# Substitutions in a nanobody designed against a putative quinol monooxygenase

Target, a putative quinol monooxygenase from Alphaproteobacteria (possibly one domain of it): MLIAIVDFHVAAEDRQAAIDFLMDEAPAITAMPGNRGHRVVTNAGTDTHVGLIHEWETPDAFAAYLASPVFSRSGETLRPMMTAPPTSRRLVAEPHDDSAA

Starting nanobody, numbered sequentially along the chain: DVQLVESGGGLVHPGGSLRLSCAASGRTFSIKIMGWFRQAPGKDREFVAAISLSSGYTYYADSVQGRFTISRDNDKNSVYLQMNSLKPEDTAVYYCAAMEFYGSPRVEENYDYWGRGTQVTVSS

Co-folded model of the target and the binder:
Amino acid sequence: MLIAIVDFHVAAEDRQAAIDFLMDEAPAITAMPGNRGHRVVTNAGTDTHVGLIHEWETPDAFAAYLASPVFSRSGETLRPMMTAPPTSRRLVAEPHDDSAA
Amino acid sequence: DVQLVESGGGLVHPGGSLRLSCAASGRTFSIKIMGWFRQAPGKDREFVAAISLSSGYTYYADSVQGRFTISRDNDKNSVYLQMNSLKPEDTAVYYCAAMEFYGSPRVEENYDYWGRGTQVTVSS
Repeated sequence: MLIAIVDFHVAAEDRQAAIDFLMDEAPAITAMPGNRGHRVVTNAGTDTHVGLIHEWETPDAFAAYLASPVFSRSGETLRPMMTAPPTSRRLVAEPHDDSAA
Repeated sequence: DVQLVESGGGLVHPGGSLRLSCAASGRTFSIKIMGWFRQAPGKDREFVAAISLSSGYTYYADSVQGRFTISRDNDKNSVYLQMNSLKPEDTAVYYCAAMEFYGSPRVEENYDYWGRGTQVTVSS
């Protein structure tokens, strides 16, 4: 499983517009082959942060998303609102079975 | 395309109230944010208020915060601006605007469609 974690900052007065955009695009992303999760998050204690957590079955599914028009439009919409370059962390993970724990 | 028609402008005394309306028609399903801008004679057009049609979240310029209230009626594709405690500096042509693609609500260049404007005059 691939987990992509994206964090970026916008002006405080623009944060809700960025959130609304990410929520509006979520159905298109969750319908893509291999998508297992899409969450929009914010850090408590700041009014400028927006975060995005994606879960993908495989790196190939994530690569197809990165090549999609949906991804291109997300960048075109969000980049002008960002006050600094975004960060993106991509982790390959195995589900940990701790049901006996 | 989208057409926007403002109404409700007029002449009022300082401290008075007016309610502006903006009705949208055409491809209204594509609109994400609607807002109001104003332009006084000899000045640049400035942001007044906006509302997200998906979330209902509202945005206000500092100069109108607490005096103006923006609201929406999605069934009628309309937004309203309740203007209370009006001052002479609120005198302007008020324009309704609509944004098809998300961007900063305060930046007029992000709005794709504009109404023709309605005059608001606050005078003794």

All structures and binding effects described here are computational predictions rather than measurements.

## Round 1: P105K

P105K, in CDR3, is predicted to be strongly deleterious. The starting proline packs against target A17, whereas the lysine variant cannot be placed on the target with confidence. A long, charged side chain may be a poor substitute for a compact ring that also stiffens the loop. The starting design remains the current lead.

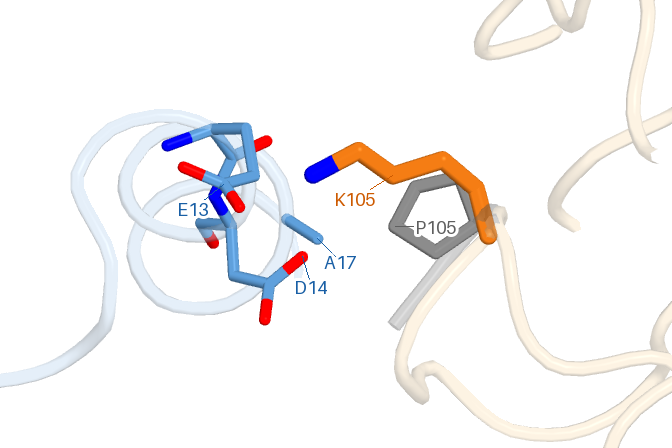
P105K laid onto the earlier design's pose near target E13, D14 and A17, with the old side chain gray, the new one orange and target residues blue. Only one of the repeated predictions is pictured each time, with dashes for its possible hydrogen bonds; the description keeps to bonds found in a majority of the models.

## Round 2: Y102V

With Y102V in CDR3, predicted binding is much weaker. The tyrosine lies against target D20, F21 and D24 and hydrogen-bonds to D24. Valine has neither its reach nor its hydroxyl, which may be why no reliable pose emerges. Y102 is retained.

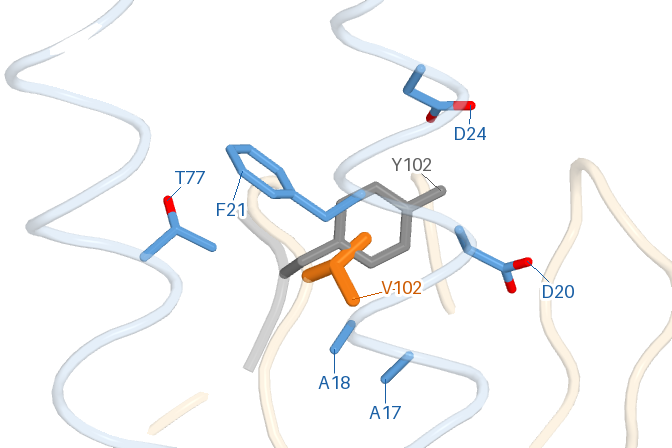
Y102V superimposed on the earlier pose, with target A17, A18, D20, F21, D24 and T77.

## Round 3: S104R

The CDR3 substitution S104R ranks higher and becomes the current lead. Serine hydrogen-bonds to target D14; arginine packs against that residue and forms a salt bridge with it. Elsewhere, binder R106 gains a hydrogen bond to the target's E13 backbone, while binder Y102 loses its bond to D24. Charge pairing on this acidic surface plausibly outweighs the loss.

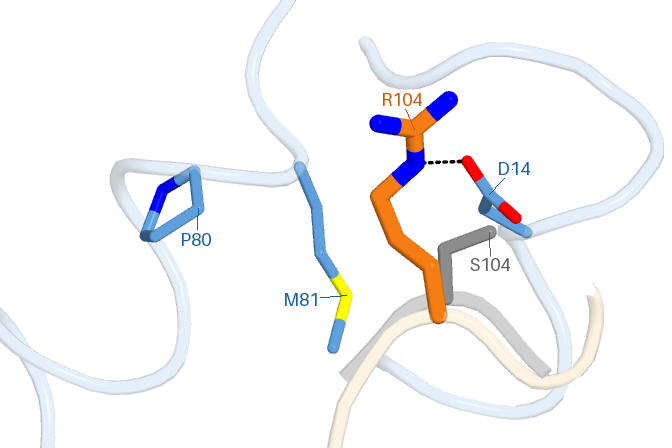
S104R beside target D14, P80 and M81.

## Round 4: Y59Q

The modelled interface deteriorates with Y59Q in CDR2. Tyrosine hydrogen-bonds to the backbone of target A17, and glutamine bonds to the backbone of target E13 instead. Binder R106 loses both its packing and its hydrogen bond at E13. A relocated bond apparently cannot make up for these losses and the missing ring, and the substitution is dropped.

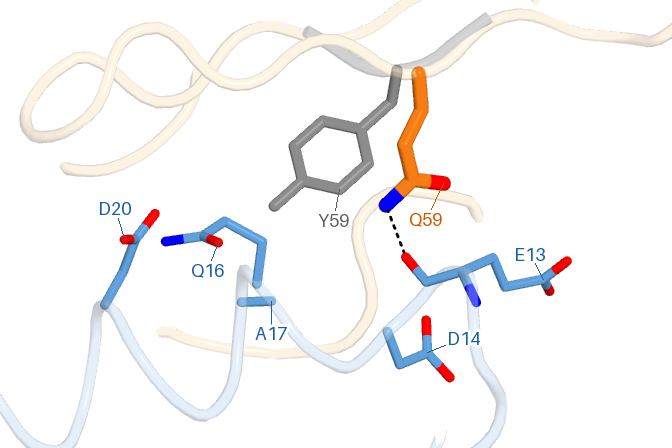
Y59Q with target E13, D14, Q16, A17 and D20.

## Round 5: Y59W

Y59W is predicted to be beneficial and is carried forward. Like glutamine, tryptophan trades the A17 backbone bond for one to target E13, but it also packs against target Q16 and A17. Binder Y102 recovers its hydrogen bond to D24, while binder R106 gives up its bond to E13. The contrast with glutamine suggests that the broad aromatic surface matters more than the new bond.

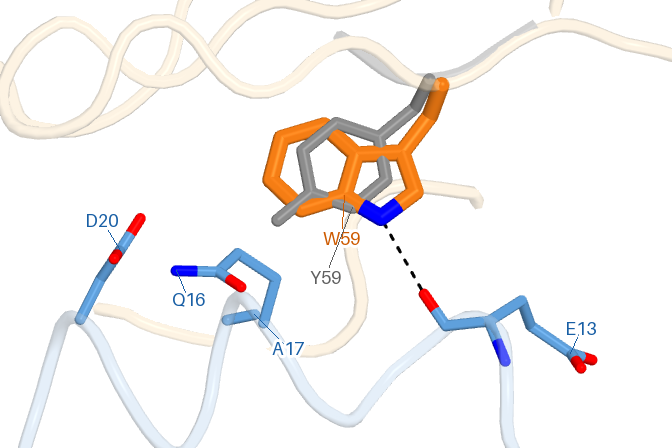
Y59W among target E13, Q16, A17 and D20.

## Round 6: G103Y

G103Y, in CDR3, ranks far below the current lead. Glycine only grazes target A17 and M81. Tyrosine reaches target T77, but binder Y102 loses its hydrogen bond to D24 and binder P105 no longer packs on A17. The added bulk probably displaces the loop from its neighboring contacts, and G103 stays.

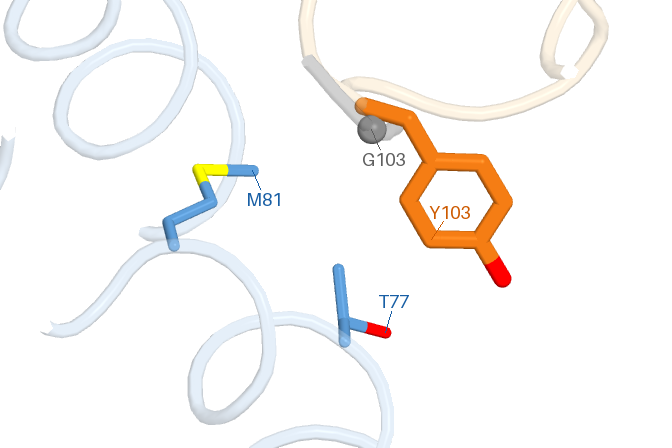
G103Y next to target T77 and M81.

## Round 7: Y102V

Y102V, now on the S104R/Y59W background, is again predicted to be strongly deleterious and is discarded. This time a pose is obtained, with valine against target A17, D20 and F21 but without tyrosine's packing and hydrogen bond at D24. Binder K32 and F101 gain packing on target D24 and R73, respectively. However, the salt bridge from binder R104 to D14 disappears, as does the packing of binder P105 on A17, suggesting that tyrosine helps seat the whole loop.

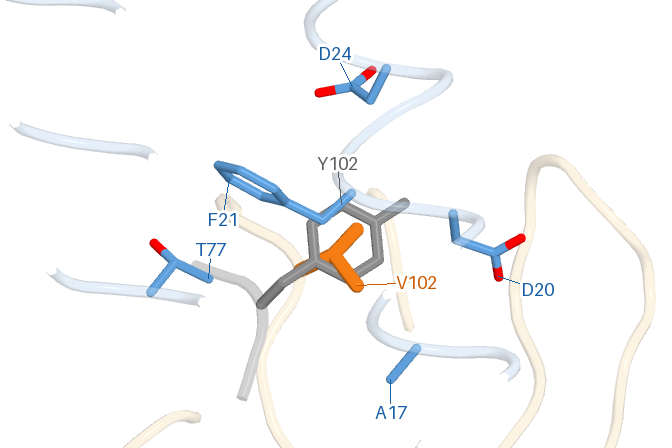
Y102V facing target A17, D20, F21, D24 and T77.

## Round 8: S54Y

Predicted binding is stronger with S54Y in CDR2, and this variant becomes the current lead. Serine makes only marginal contact with target D20 and D24. Tyrosine packs across D20, M23 and D24 and hydrogen-bonds to the M23 backbone. The ring appears to cover helix surface that serine leaves unused, without costing contacts elsewhere.

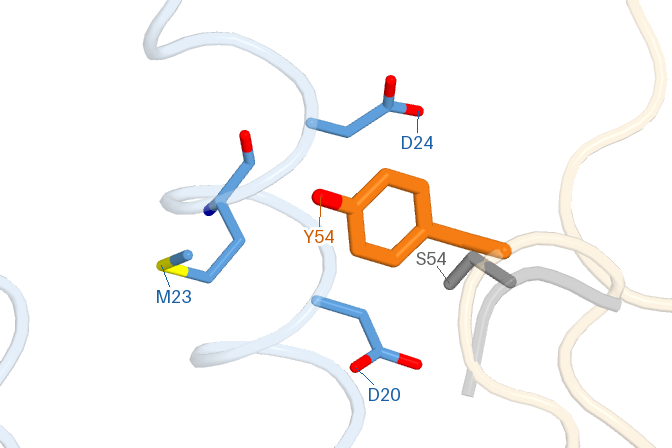
S54Y alongside target D20, M23 and D24.

## Round 9: R106L

R106L, in CDR3, is predicted to be neutral. Arginine packs against target E13, which leucine scarcely reaches, while binder P105 gains packing on target D14. These changes may offset each other. The current lead keeps R106.

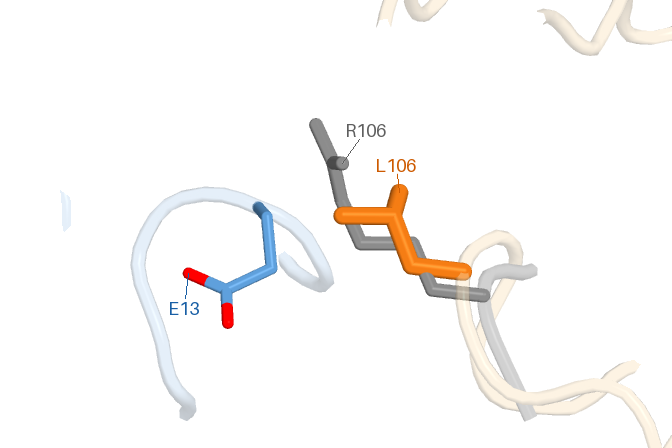
R106L near target E13.

## Round 10: R106Q

R106Q ranks lower and is not adopted. Glutamine gives up arginine's packing on target E13 and only brushes E13 and D14. Loss of charge alone cannot explain the result, since leucine is tolerated. One possible difference is that binder P105 gains no compensating contact here.

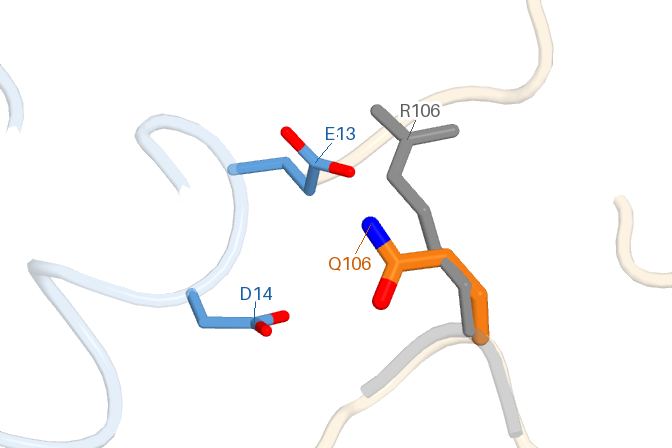
R106Q near target E13 and D14.

## Round 11: Y57L

With Y57L in CDR2, the modelled interface deteriorates sharply, so Y57 is kept. Both side chains pack against target Q16, and the contacts do not explain the decline. A flat aromatic ring may cover the glutamine, or support the binder's loop, better than a branched side chain.

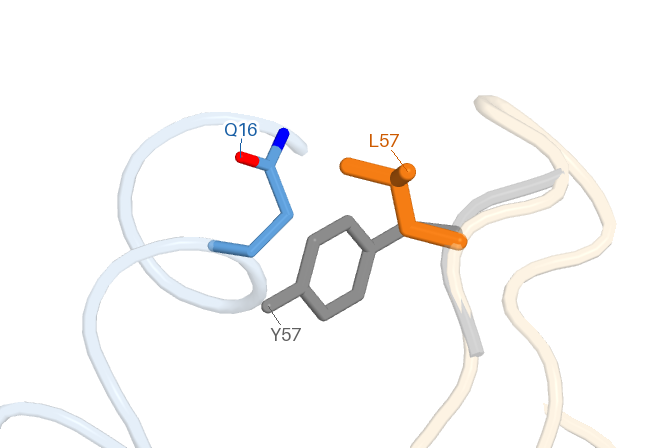
Y57L against target Q16.

## Round 12: Y54R

Y54R weakens predicted binding. Arginine still packs on target D20, M23 and D24, but exchanges the hydrogen bond to the M23 backbone for a salt bridge with D24. Binder K32 already pairs with that aspartate, so another positive charge may be worth less than tyrosine's rigid ring and backbone bond. The current lead retains Y54.

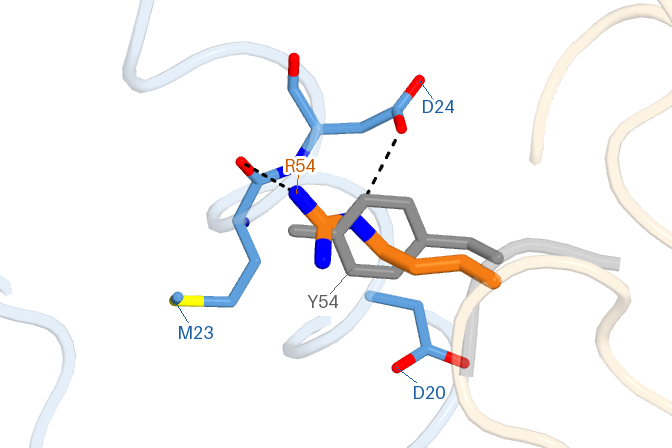
Y54R with target D20, M23 and D24.

## Round 13: S55Y

S55Y, also in CDR2, ranks far lower and is set aside. Serine hydrogen-bonds to target D20, whereas the tyrosine variant yields no dependable pose. The small hydroxyl side chain probably fits a space too tight for a ring.

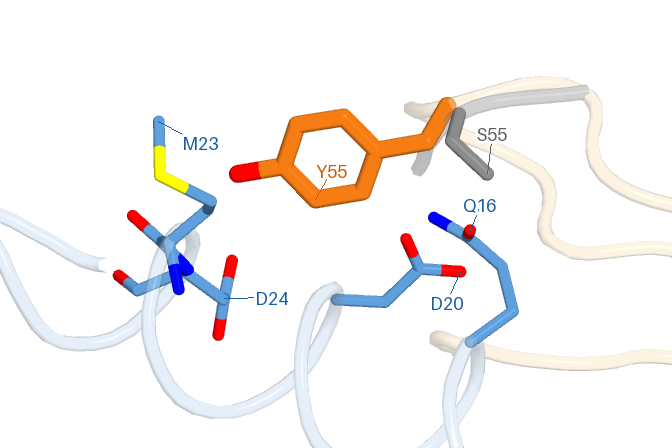
S55Y with target Q16, D20, M23 and D24.

## Round 14: Y102I

Predicted binding is much weaker with Y102I, and tyrosine again stays. Isoleucine packs on target A17, D20, F21 and D24 but cannot hydrogen-bond to D24. Binder K32 and R104 gain packing on target D24 and M81, respectively, while binder P105 loses its packing on A17. Together with valine, this suggests that branched aliphatic side chains cannot replace the ring and hydroxyl, even when they touch the same residues.

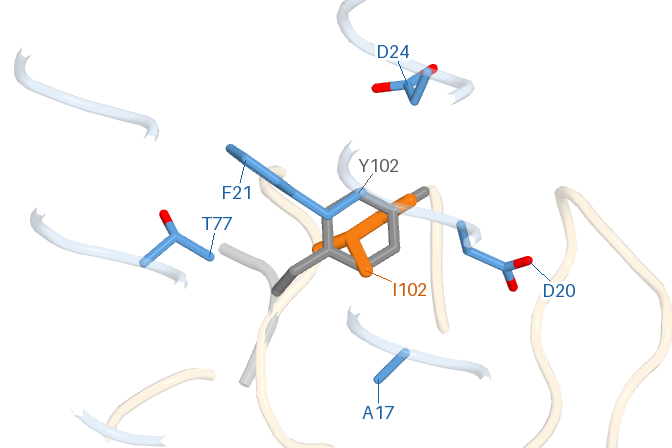
Y102I facing target A17, D20, F21, D24 and T77.

## Round 15: Y57W

Y57W leaves predicted binding essentially unchanged and is not carried forward. Tryptophan packs against target Q16 just as tyrosine does. Set beside the leucine result, this points to a preference for an aromatic ring, with no advantage from a larger one.

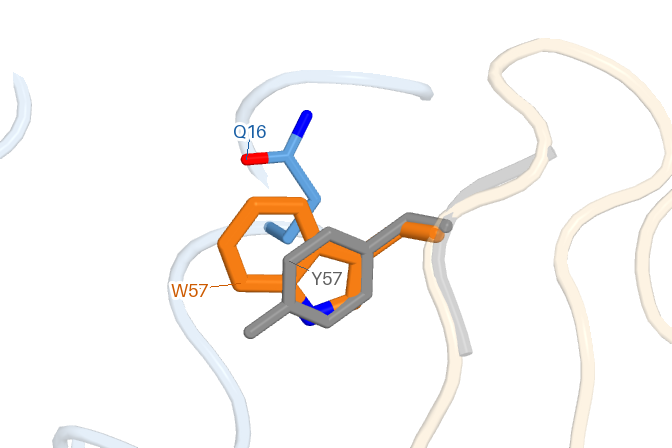
Y57W against target Q16.

## Round 16: I33L

The CDR1 substitution I33L ranks level with the current lead, which keeps I33. Isoleucine makes only glancing contact with target A17, and leucine has no persistent target contact. This conservative exchange seems to affect a position that contributes little directly.

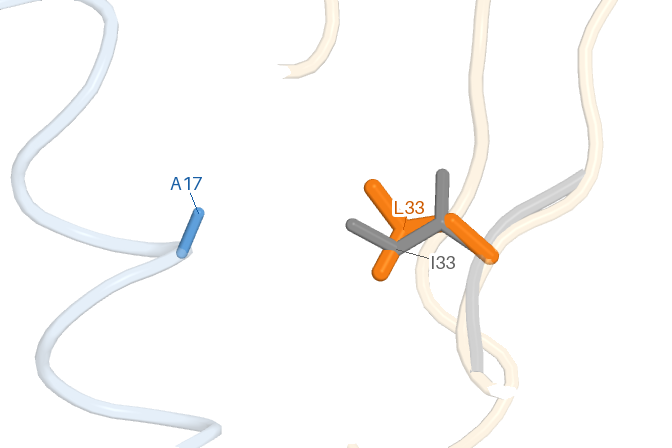
I33L near target A17.

## Round 17: R106K

R106K is predicted to be neutral, so R106 remains. Lysine preserves the packing on target E13 and adds a salt bridge to it, while binder P105 gains packing on target D14. The contacts do not explain why this brings no gain, although solvent-exposed salt bridges often contribute little.

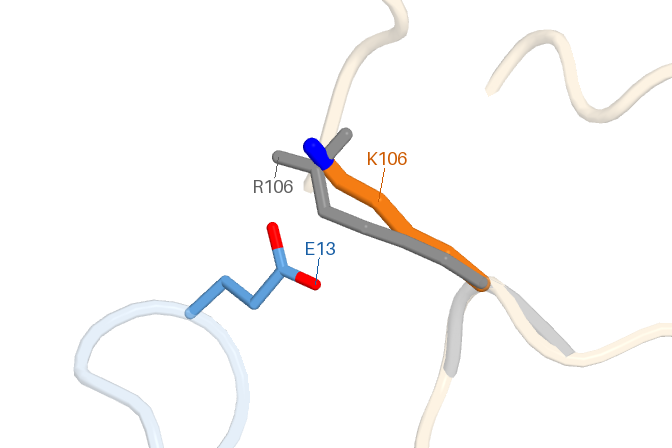
R106K beside target E13.

## Final design

The best design overall is the round 8 variant, S54Y/Y59W/S104R. It ranks far higher than the starting nanobody, and its interface is predicted with confidence.

Final sequence: DVQLVESGGGLVHPGGSLRLSCAASGRTFSIKIMGWFRQAPGKDREFVAAISLYSGYTWYADSVQGRFTISRDNDKNSVYLQMNSLKPEDTAVYYCAAMEFYGRPRVEENYDYWGRGTQVTVSS

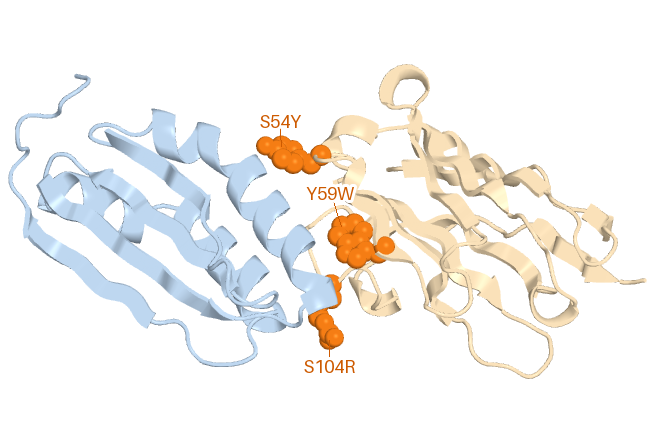
The final complex, with the target pale blue, the binder pale orange and the side chains that differ from the start as orange spheres.

## What the predictions favor

The predictions favor a binder that covers the acidic, helical stretch of the target from E13 to D24 with aromatic rings and well-placed polar groups. Binder Y102 is central, packing on target D20, F21 and D24 and hydrogen-bonding to D24. In CDR2, the preferred residues are tyrosine at 54 over target M23, tyrosine or tryptophan at 57 against target Q16, and tryptophan at 59 over target Q16 and A17. Y54 and W59 each combine packing with a hydrogen bond to the target backbone.

Arginine is favored at binder position 104, opposite target D14. The final model also has binder K32 paired with target D24, S52 bonded to target D20 and F101 against target R73, although these positions are not varied. Compact residues appear to suit binder S55, which bonds to target D20, and binder G103 and P105, near target A17. Binder position 106 accepts arginine, lysine or leucine, and position 33 accepts isoleucine or leucine.

The predictions disfavor branched aliphatic residues at binder positions 57 and 102, tyrosine at 55 or 103, lysine at 105, and glutamine at 59 or 106. Positive charge is not a general remedy for this acidic surface: a new salt bridge accompanies a predicted gain at 104, no change at 106 and a loss when it replaces tyrosine at 54.